Designing a nanobody against a bacterial SH3 domain-containing protein

A tryptophan, with its large two-ring side chain, sits on a strand in the site this nanobody (VHH) covers. The target is an SH3 domain-containing protein from Acidocella aminolytica, possibly just one domain of it. All structures and outcomes here are computed, and none has been tested experimentally.

Target sequence: MVNCQVVADHDRSYEAPIFGTVGDVVKIVRREDDEPGWMWCEHSASGLAGWVPEAFLEREDEHSAATLRRNYSAMELTVVVGQSLMMFETVAGWTWCASAEGDAGWVPNHKLATS

Starting nanobody: QVQLQESGGGLVAAGGSLRLSCAASGNTLNIYIMGWYRQAPGKERELVASIISEDFTKYADSVKGRFTISRDNAKNTVYLAMASLKPEDTAVYYCAASEDPIFGWGAPTGKGVDYWGQGTQVTVSS

Backbone model:
């Protein structure tokens, strides 16, 4: 994990996006054409929907049903220029970050700068 | 595997102070988040405090201003300094550690915690 600073504002896209734990069943609805590596999924038990990295999905074949390979939340972090964040995992152009206020979520990589 | 060893619990009068410690041992390289949860009789386990680093801490509203979490990254040890203790703070306090930055940081009920200590009793008498 690495400290960074926000270099452009980001507003979260969804207030209640999909989240789940390893093994949860999801339905793959479509893939993101403009941002490769992301699938729009619907959580089978909760009905919550959102973008999930393809790398975090376990599929036996080309079925629309899949399971999460790991714990996941599609929550994005709302941040402002100059804010300090802790960076964790980067996938497909986004990084999971934590704020000093105790929040966490995805931030686009181009809005972050490391020192 | 990671082992968590707690110490510092006990009986204390209301208004008093205690300091809890928890040392992580084993394969600790990927422990991103450490923290403390508590469970009172008849209640769900709840977050007390969690820490990534000194600048990245989170507290339950009920303990803000009274409790302070700190972490020694070199020793993989987390501390909870508890002051102005109230009878309502009576609970078993569990050390927690997480390799999961997704839920370990935002999980009030311990979702995303990978490792738990055995717990240490804190009893605050009126």

Residues are numbered sequentially along each chain, not by an antibody scheme. At the start, the binder's CDR1 and CDR2 loops lie against the target's Met1 and strand residues such as Met86 and Phe88, while CDR3 reaches target Trp96 and the loops bearing Phe19 and Asn71. Each step mutates the running best and is compared with it.

1. Q: Binder Lys111, in CDR3, only grazes target Phe19 and Thr21. What does K111Y do? A: The design ranks higher and becomes the running best. The tyrosine merely brushes target Thr21, so the contacts do not explain the gain.

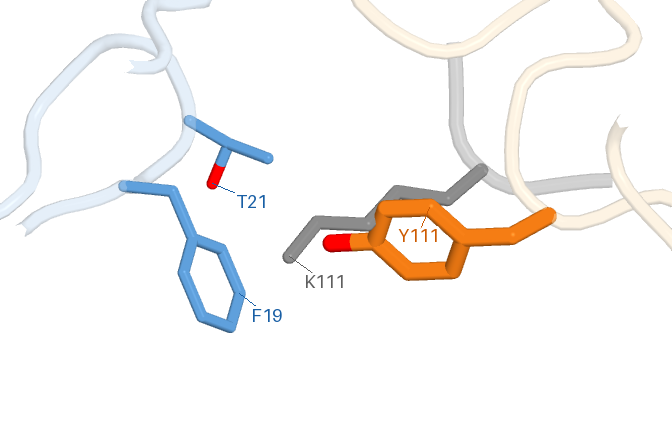
K111Y near target Phe19 and Thr21, with the old side chain gray, the new one orange and target residues blue. The close-ups each come from a single predicted structure, whose polar contacts are dashed; the text counts only contacts that most of the models share.

2. Q: Binder Asp100, in CDR3, hydrogen-bonds to target Asn71. How does the uncharged D100N compare? A: It ranks about the same and is not kept. Asn100 holds no steady contact. Binder Ile102 trades target Ser73 and Trp96 for Asn71, and binder Trp105 gains a backbone hydrogen bond with target Gly102, shifts that may offset the lost bond.

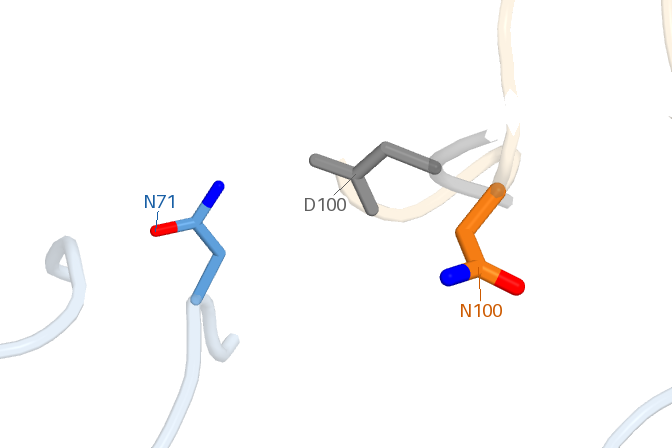
D100N beside target Asn71.

3. Q: In CDR3, binder Pro101 rests on target Phe88 and hydrogen-bonds through its backbone to Trp96, while binder Thr109 has no lasting contact. What follows from P101I and T109N together? A: Computed binding goes up, and both are carried forward. Ile101 keeps those contacts and also packs against target Trp96; Asn109 stays off the target. A branched hydrophobic side chain plausibly suits these aromatic rings, but neither mutation can be credited alone.

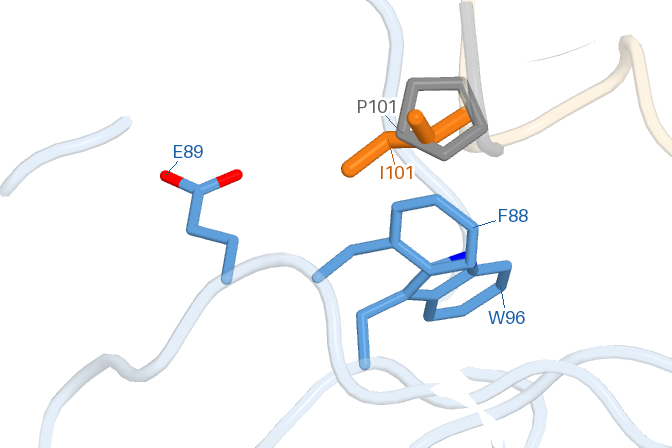
P101I with target Phe88, Glu89 and Trp96.

4. Q: Binder Ile102, in CDR3, lies against target Asn71, Tyr72, Ser73 and Trp96. What happens with I102T? A: This is a better predicted binder and the new running best. Thr102 keeps the three loop residues but leaves Trp96. Elsewhere, binder Lys58 gains a hydrogen bond to the backbone of target Glu101, while binder Ile101 loses its packing on Trp96. A compact, branched side chain with a hydroxyl may suit this polar loop.

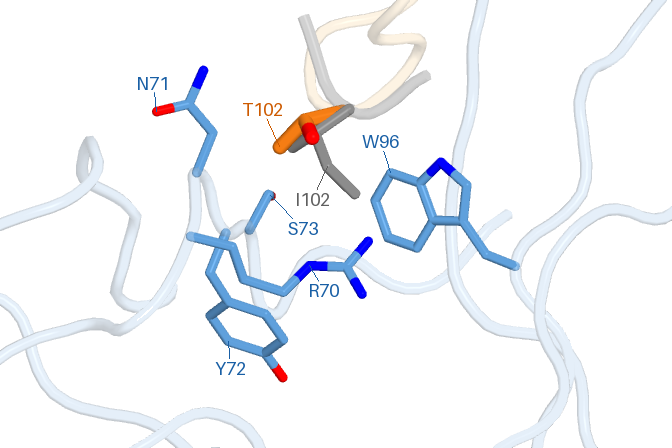
I102T among target Arg70, Asn71, Tyr72, Ser73 and Trp96.

5. Q: Binder Gly104, in CDR3, skims target Gly102, Asp103 and Ala104. What is the effect of G104K? A: Computed binding falls sharply, and glycine stays. The lysine meets target Gly102 and forms a salt bridge with target Asp103, but binder Lys58 loses target Glu101. The loop may need glycine's small size or backbone freedom more than a charge pair.

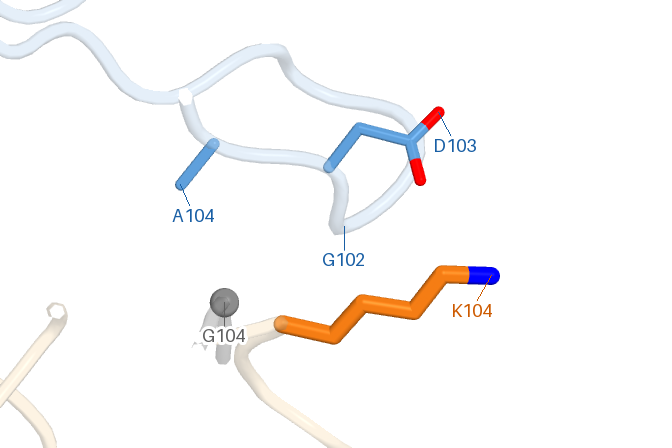
G104K beside target Gly102, Asp103 and Ala104.

6. Q: Binder Thr28, in CDR1, makes no steady target contact. How does T28I fare? A: The ranking is essentially unchanged, and the mutation is dropped. Isoleucine also stays clear of the target, so its hydrophobic surface apparently has nothing to cover.

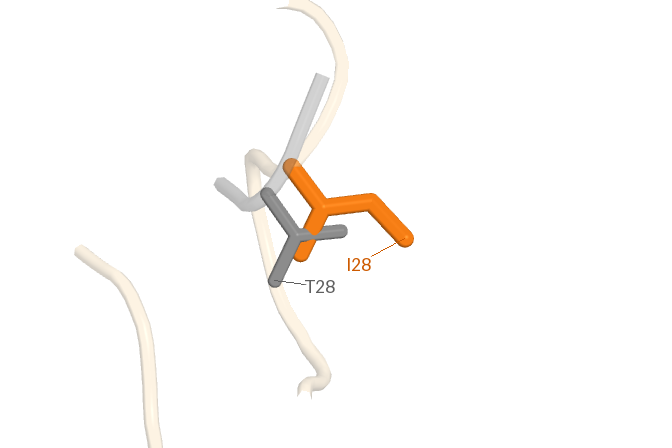
T28I, with no target residue close enough to draw.

7. Q: Binder Asp55, in CDR2, lightly touches target Asn3. What comes of the longer D55E? A: Computed binding holds level, so aspartate remains. Glu55 hydrogen-bonds to target Asn3, and binder Tyr32 and Phe56 pick up target Met1 and Ser84, respectively. The new bond may be worth little because water competes for it.

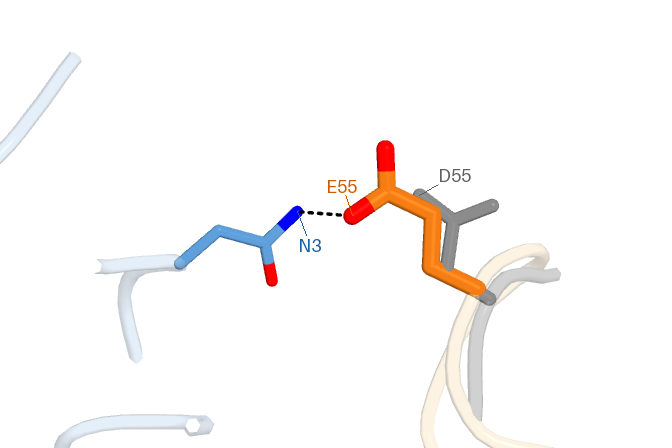
D55E next to target Asn3.

8. Q: Binder Asp100 still hydrogen-bonds to target Asn71. What does D100S do? A: The design ranks lower and is set aside. Ser100 has no stable target contact. Since asparagine lost the same bond without penalty, a side chain of aspartate's size and shape may also help support the loop.

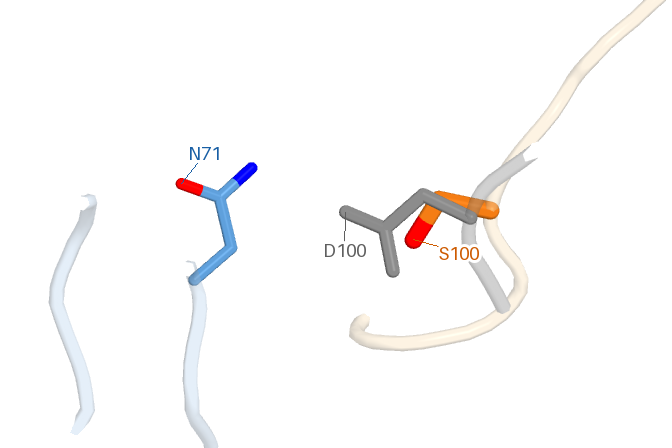
D100S beside target Asn71.

9. Q: Binder Leu29, in CDR1, has no regular contact with the target. What about L29F? A: It makes no real difference to the ranking, and leucine is retained. The ring finds no target partner either, which probably explains the tie.

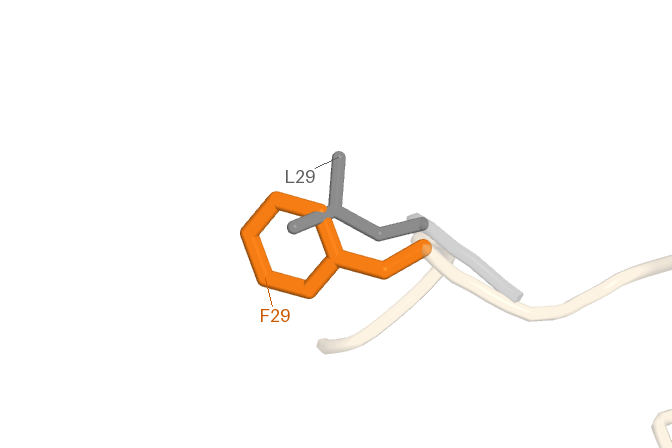
L29F, with no target residue within drawing range.

10. Q: Binder Asn30, also in CDR1, does not engage the target. How does N30S compare? A: The two are comparable predicted binders, and the running best stands. Serine is likewise unengaged, suggesting that this stretch of CDR1 contributes little directly.

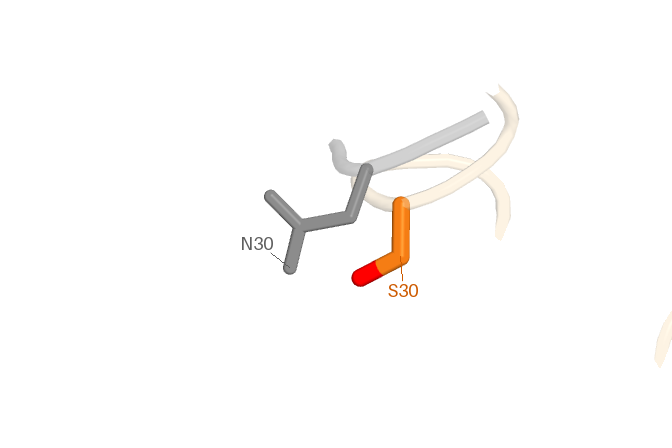
N30S, with no target residue near enough to show.

11. Q: Binder Phe56, in CDR2, sits on target Leu85, Met86, Ser99 and Ala100. What follows from F56W? A: Computed binding goes down, so phenylalanine stays. Tryptophan adds target Ser84 and Ala98 and a hydrogen bond to Asn3, but binder Ile52 loses target Met86 and Phe88. The larger ring seems to gain its contacts at the expense of its neighbor's hydrophobic packing.

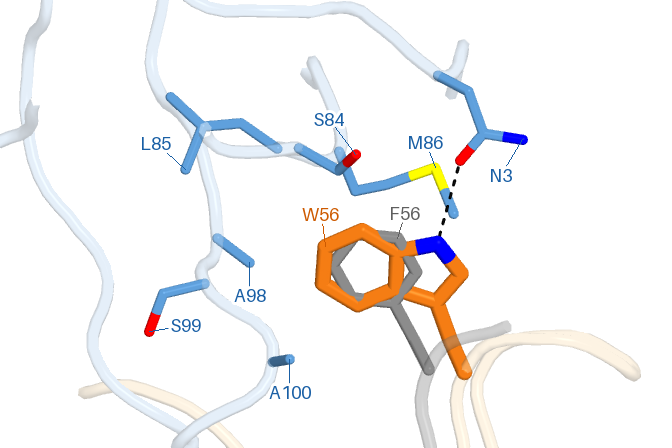
F56W with target Asn3, Ser84, Leu85, Met86, Ala98, Ser99 and Ala100.

12. Q: Binder Gly104 lies just within reach of target Gly102, Asp103 and Ala104. What happens with the hydrophobic G104L? A: The result is a far poorer predicted binder and is discarded. Leu104 makes no steady contact, binder Lys58 again loses target Glu101, and binder Ile52 loses target Met86. With charged and hydrophobic replacements both costly, the likely problem is adding bulk or restricting the backbone.

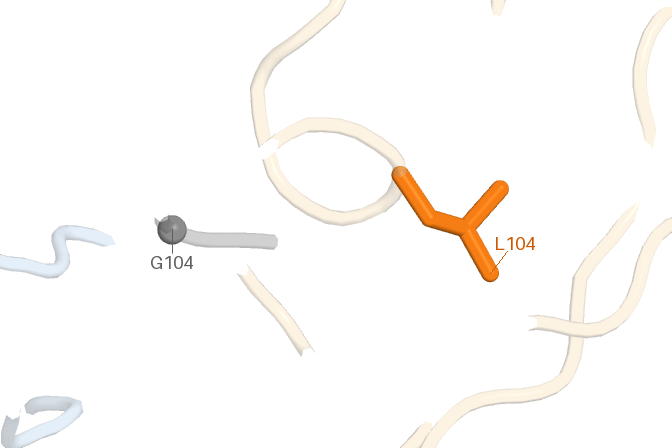
G104L, with the old binder laid onto the new pose and no target residue close enough to draw.

13. Q: Binder Phe56 covers target Leu85, Met86, Ser99 and Ala100. What does the smaller F56L do? A: It ranks much lower and is not kept. Leucine touches target Ala98, Ser99 and Ala100 but no longer Leu85 or Met86. Phenylalanine appears to be the right size to span this patch without disturbing binder Ile52.

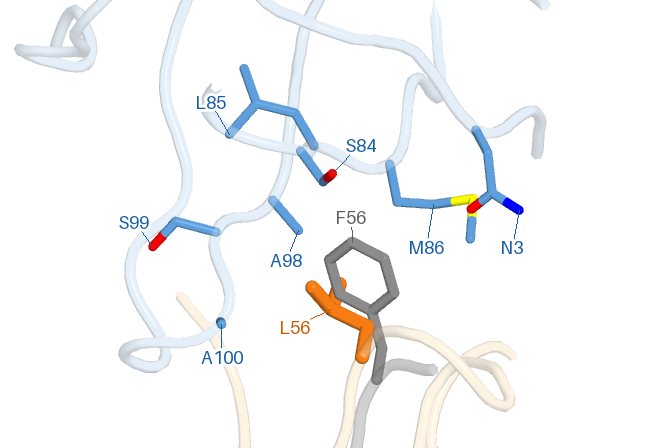
F56L with target Asn3, Ser84, Leu85, Met86, Ala98, Ser99 and Ala100.

14. Q: Binder Thr102 nestles against target Asn71, Tyr72 and Ser73. How does T102M fare? A: Computed binding drops steeply, and threonine remains. Methionine keeps target Tyr72 and reaches Trp96 but gives up Asn71 and Ser73, while binder Lys58 loses target Glu101. Of the three side chains seen here, the shortest does best, so fitting the loop probably matters more than reaching Trp96.

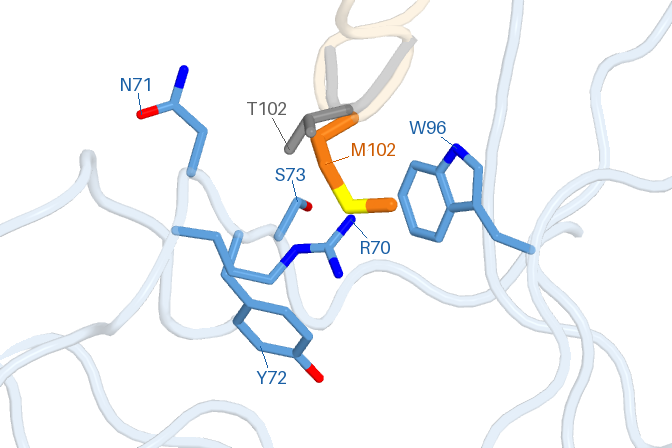
T102M among target Arg70, Asn71, Tyr72, Ser73 and Trp96.

15. Q: Binder Phe103, in CDR3, packs against target Phe19. What is the effect of F103D? A: This is a poorer predicted binder, so it is dropped. The aspartate has no lasting contact, and binder Thr102 loses target Asn71. A small charged group presumably cannot replace the packing between two rings.

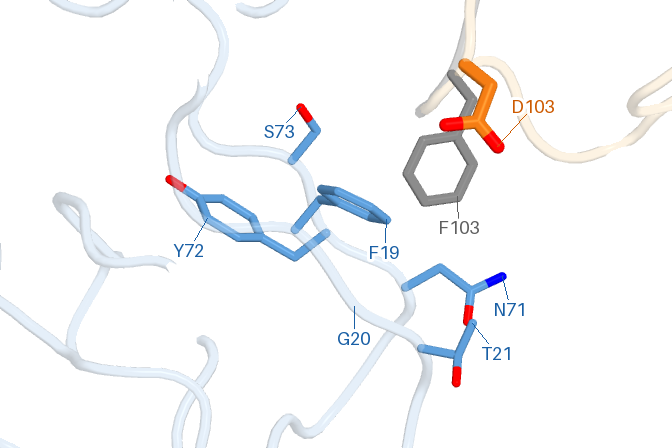
F103D near target Phe19, Gly20, Thr21, Asn71, Tyr72 and Ser73.

16. Q: Binder Ile101 leans on target Phe88, with a backbone hydrogen bond to Trp96. What comes of I101V? A: The design ranks about level, and isoleucine is retained. Valine preserves both interactions, so isoleucine's extra carbon seems dispensable.

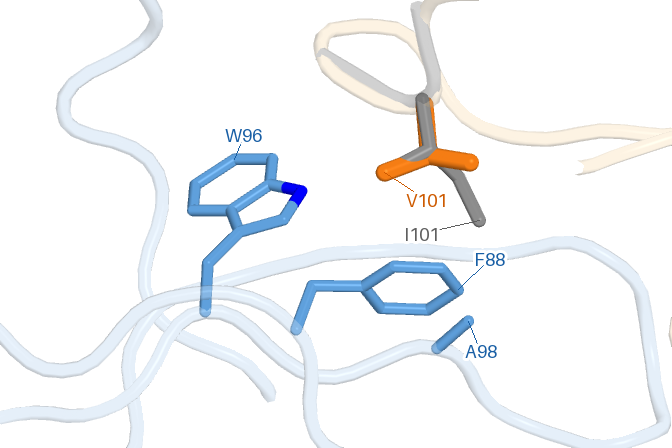
I101V with target Phe88, Trp96 and Ala98.

17. Q: Binder Asp100 is hydrogen-bonded to target Asn71. What happens with the aromatic D100Y? A: It ranks far lower, and aspartate stays. Tyrosine loses the bond and only grazes target Arg70, although binder Ile101 gains target Ala98. Together with the asparagine and serine results, this suggests the position needs a medium-sized polar side chain.

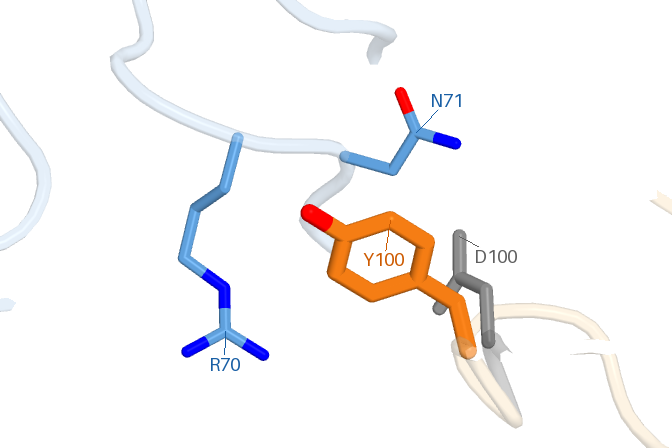
D100Y near target Arg70 and Asn71.

18. Q: Binder Thr57, in CDR2, just brushes target Ala100. What does T57A do? A: Computed binding hardly moves, and the mutation is not kept. Alanine makes no steady contact, while binder Phe56 gains target Ser84. The threonine's light touch apparently matters little.

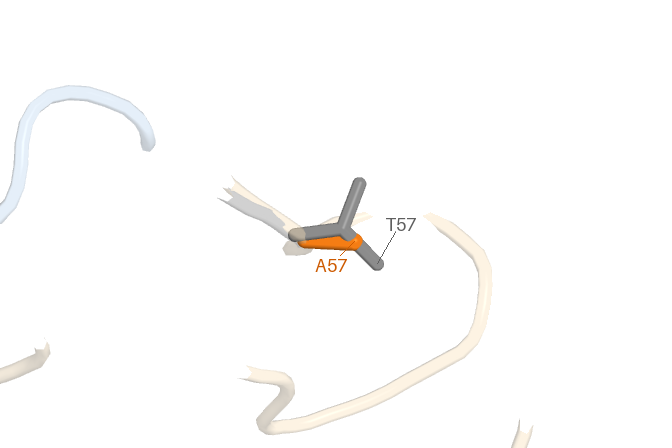
T57A, with no target residue close enough to draw.

The best design overall comes from step 4 and carries P101I, I102T, T109N and K111Y, all in CDR3. It ranks far higher than the start, and its interface is predicted with confidence.

Final nanobody: QVQLQESGGGLVAAGGSLRLSCAASGNTLNIYIMGWYRQAPGKERELVASIISEDFTKYADSVKGRFTISRDNAKNTVYLAMASLKPEDTAVYYCAASEDITFGWGAPNGYGVDYWGQGTQVTVSS

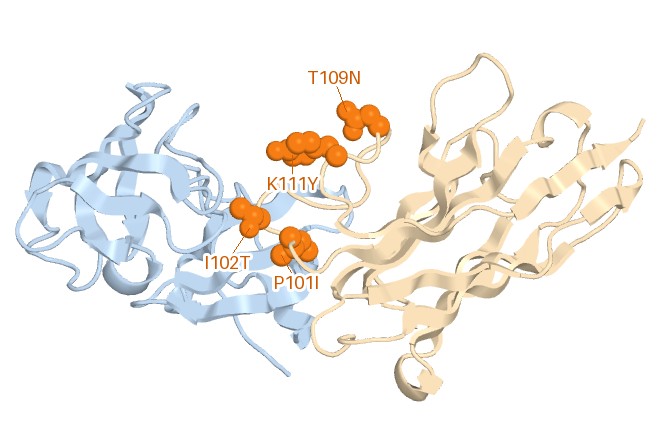
The final complex, with the target pale blue, the binder pale orange and the side chains that differ from the start as orange spheres.

On the target's strands, the predictions favor well-fitted hydrophobic side chains: binder Phe56 over target Leu85 and Met86, and isoleucine or valine at binder position 101 against target Phe88, with a backbone hydrogen bond to Trp96. At the target's loops, they favor binder Phe103 on Phe19, a compact threonine at binder position 102 against Asn71, Tyr72 and Ser73, and aspartate at binder position 100 bonded to Asn71, with asparagine tolerated in an earlier design.

Binder Tyr32 and Ile52 add packing around target Phe88, binder Lys58 bonds to the backbone of target Glu101, and binder Trp105 bonds to the backbone of target Ser99 and Gly102, though none of these was mutated. Binder Tyr111 is favored for reasons the contacts leave open.

The predictions argue against replacing binder Gly104, resizing Phe56, putting a long side chain at 102 or an acid at 103, and using serine or tyrosine at 100. A new hydrogen bond or salt bridge is not expected to help if it costs the contacts already in place.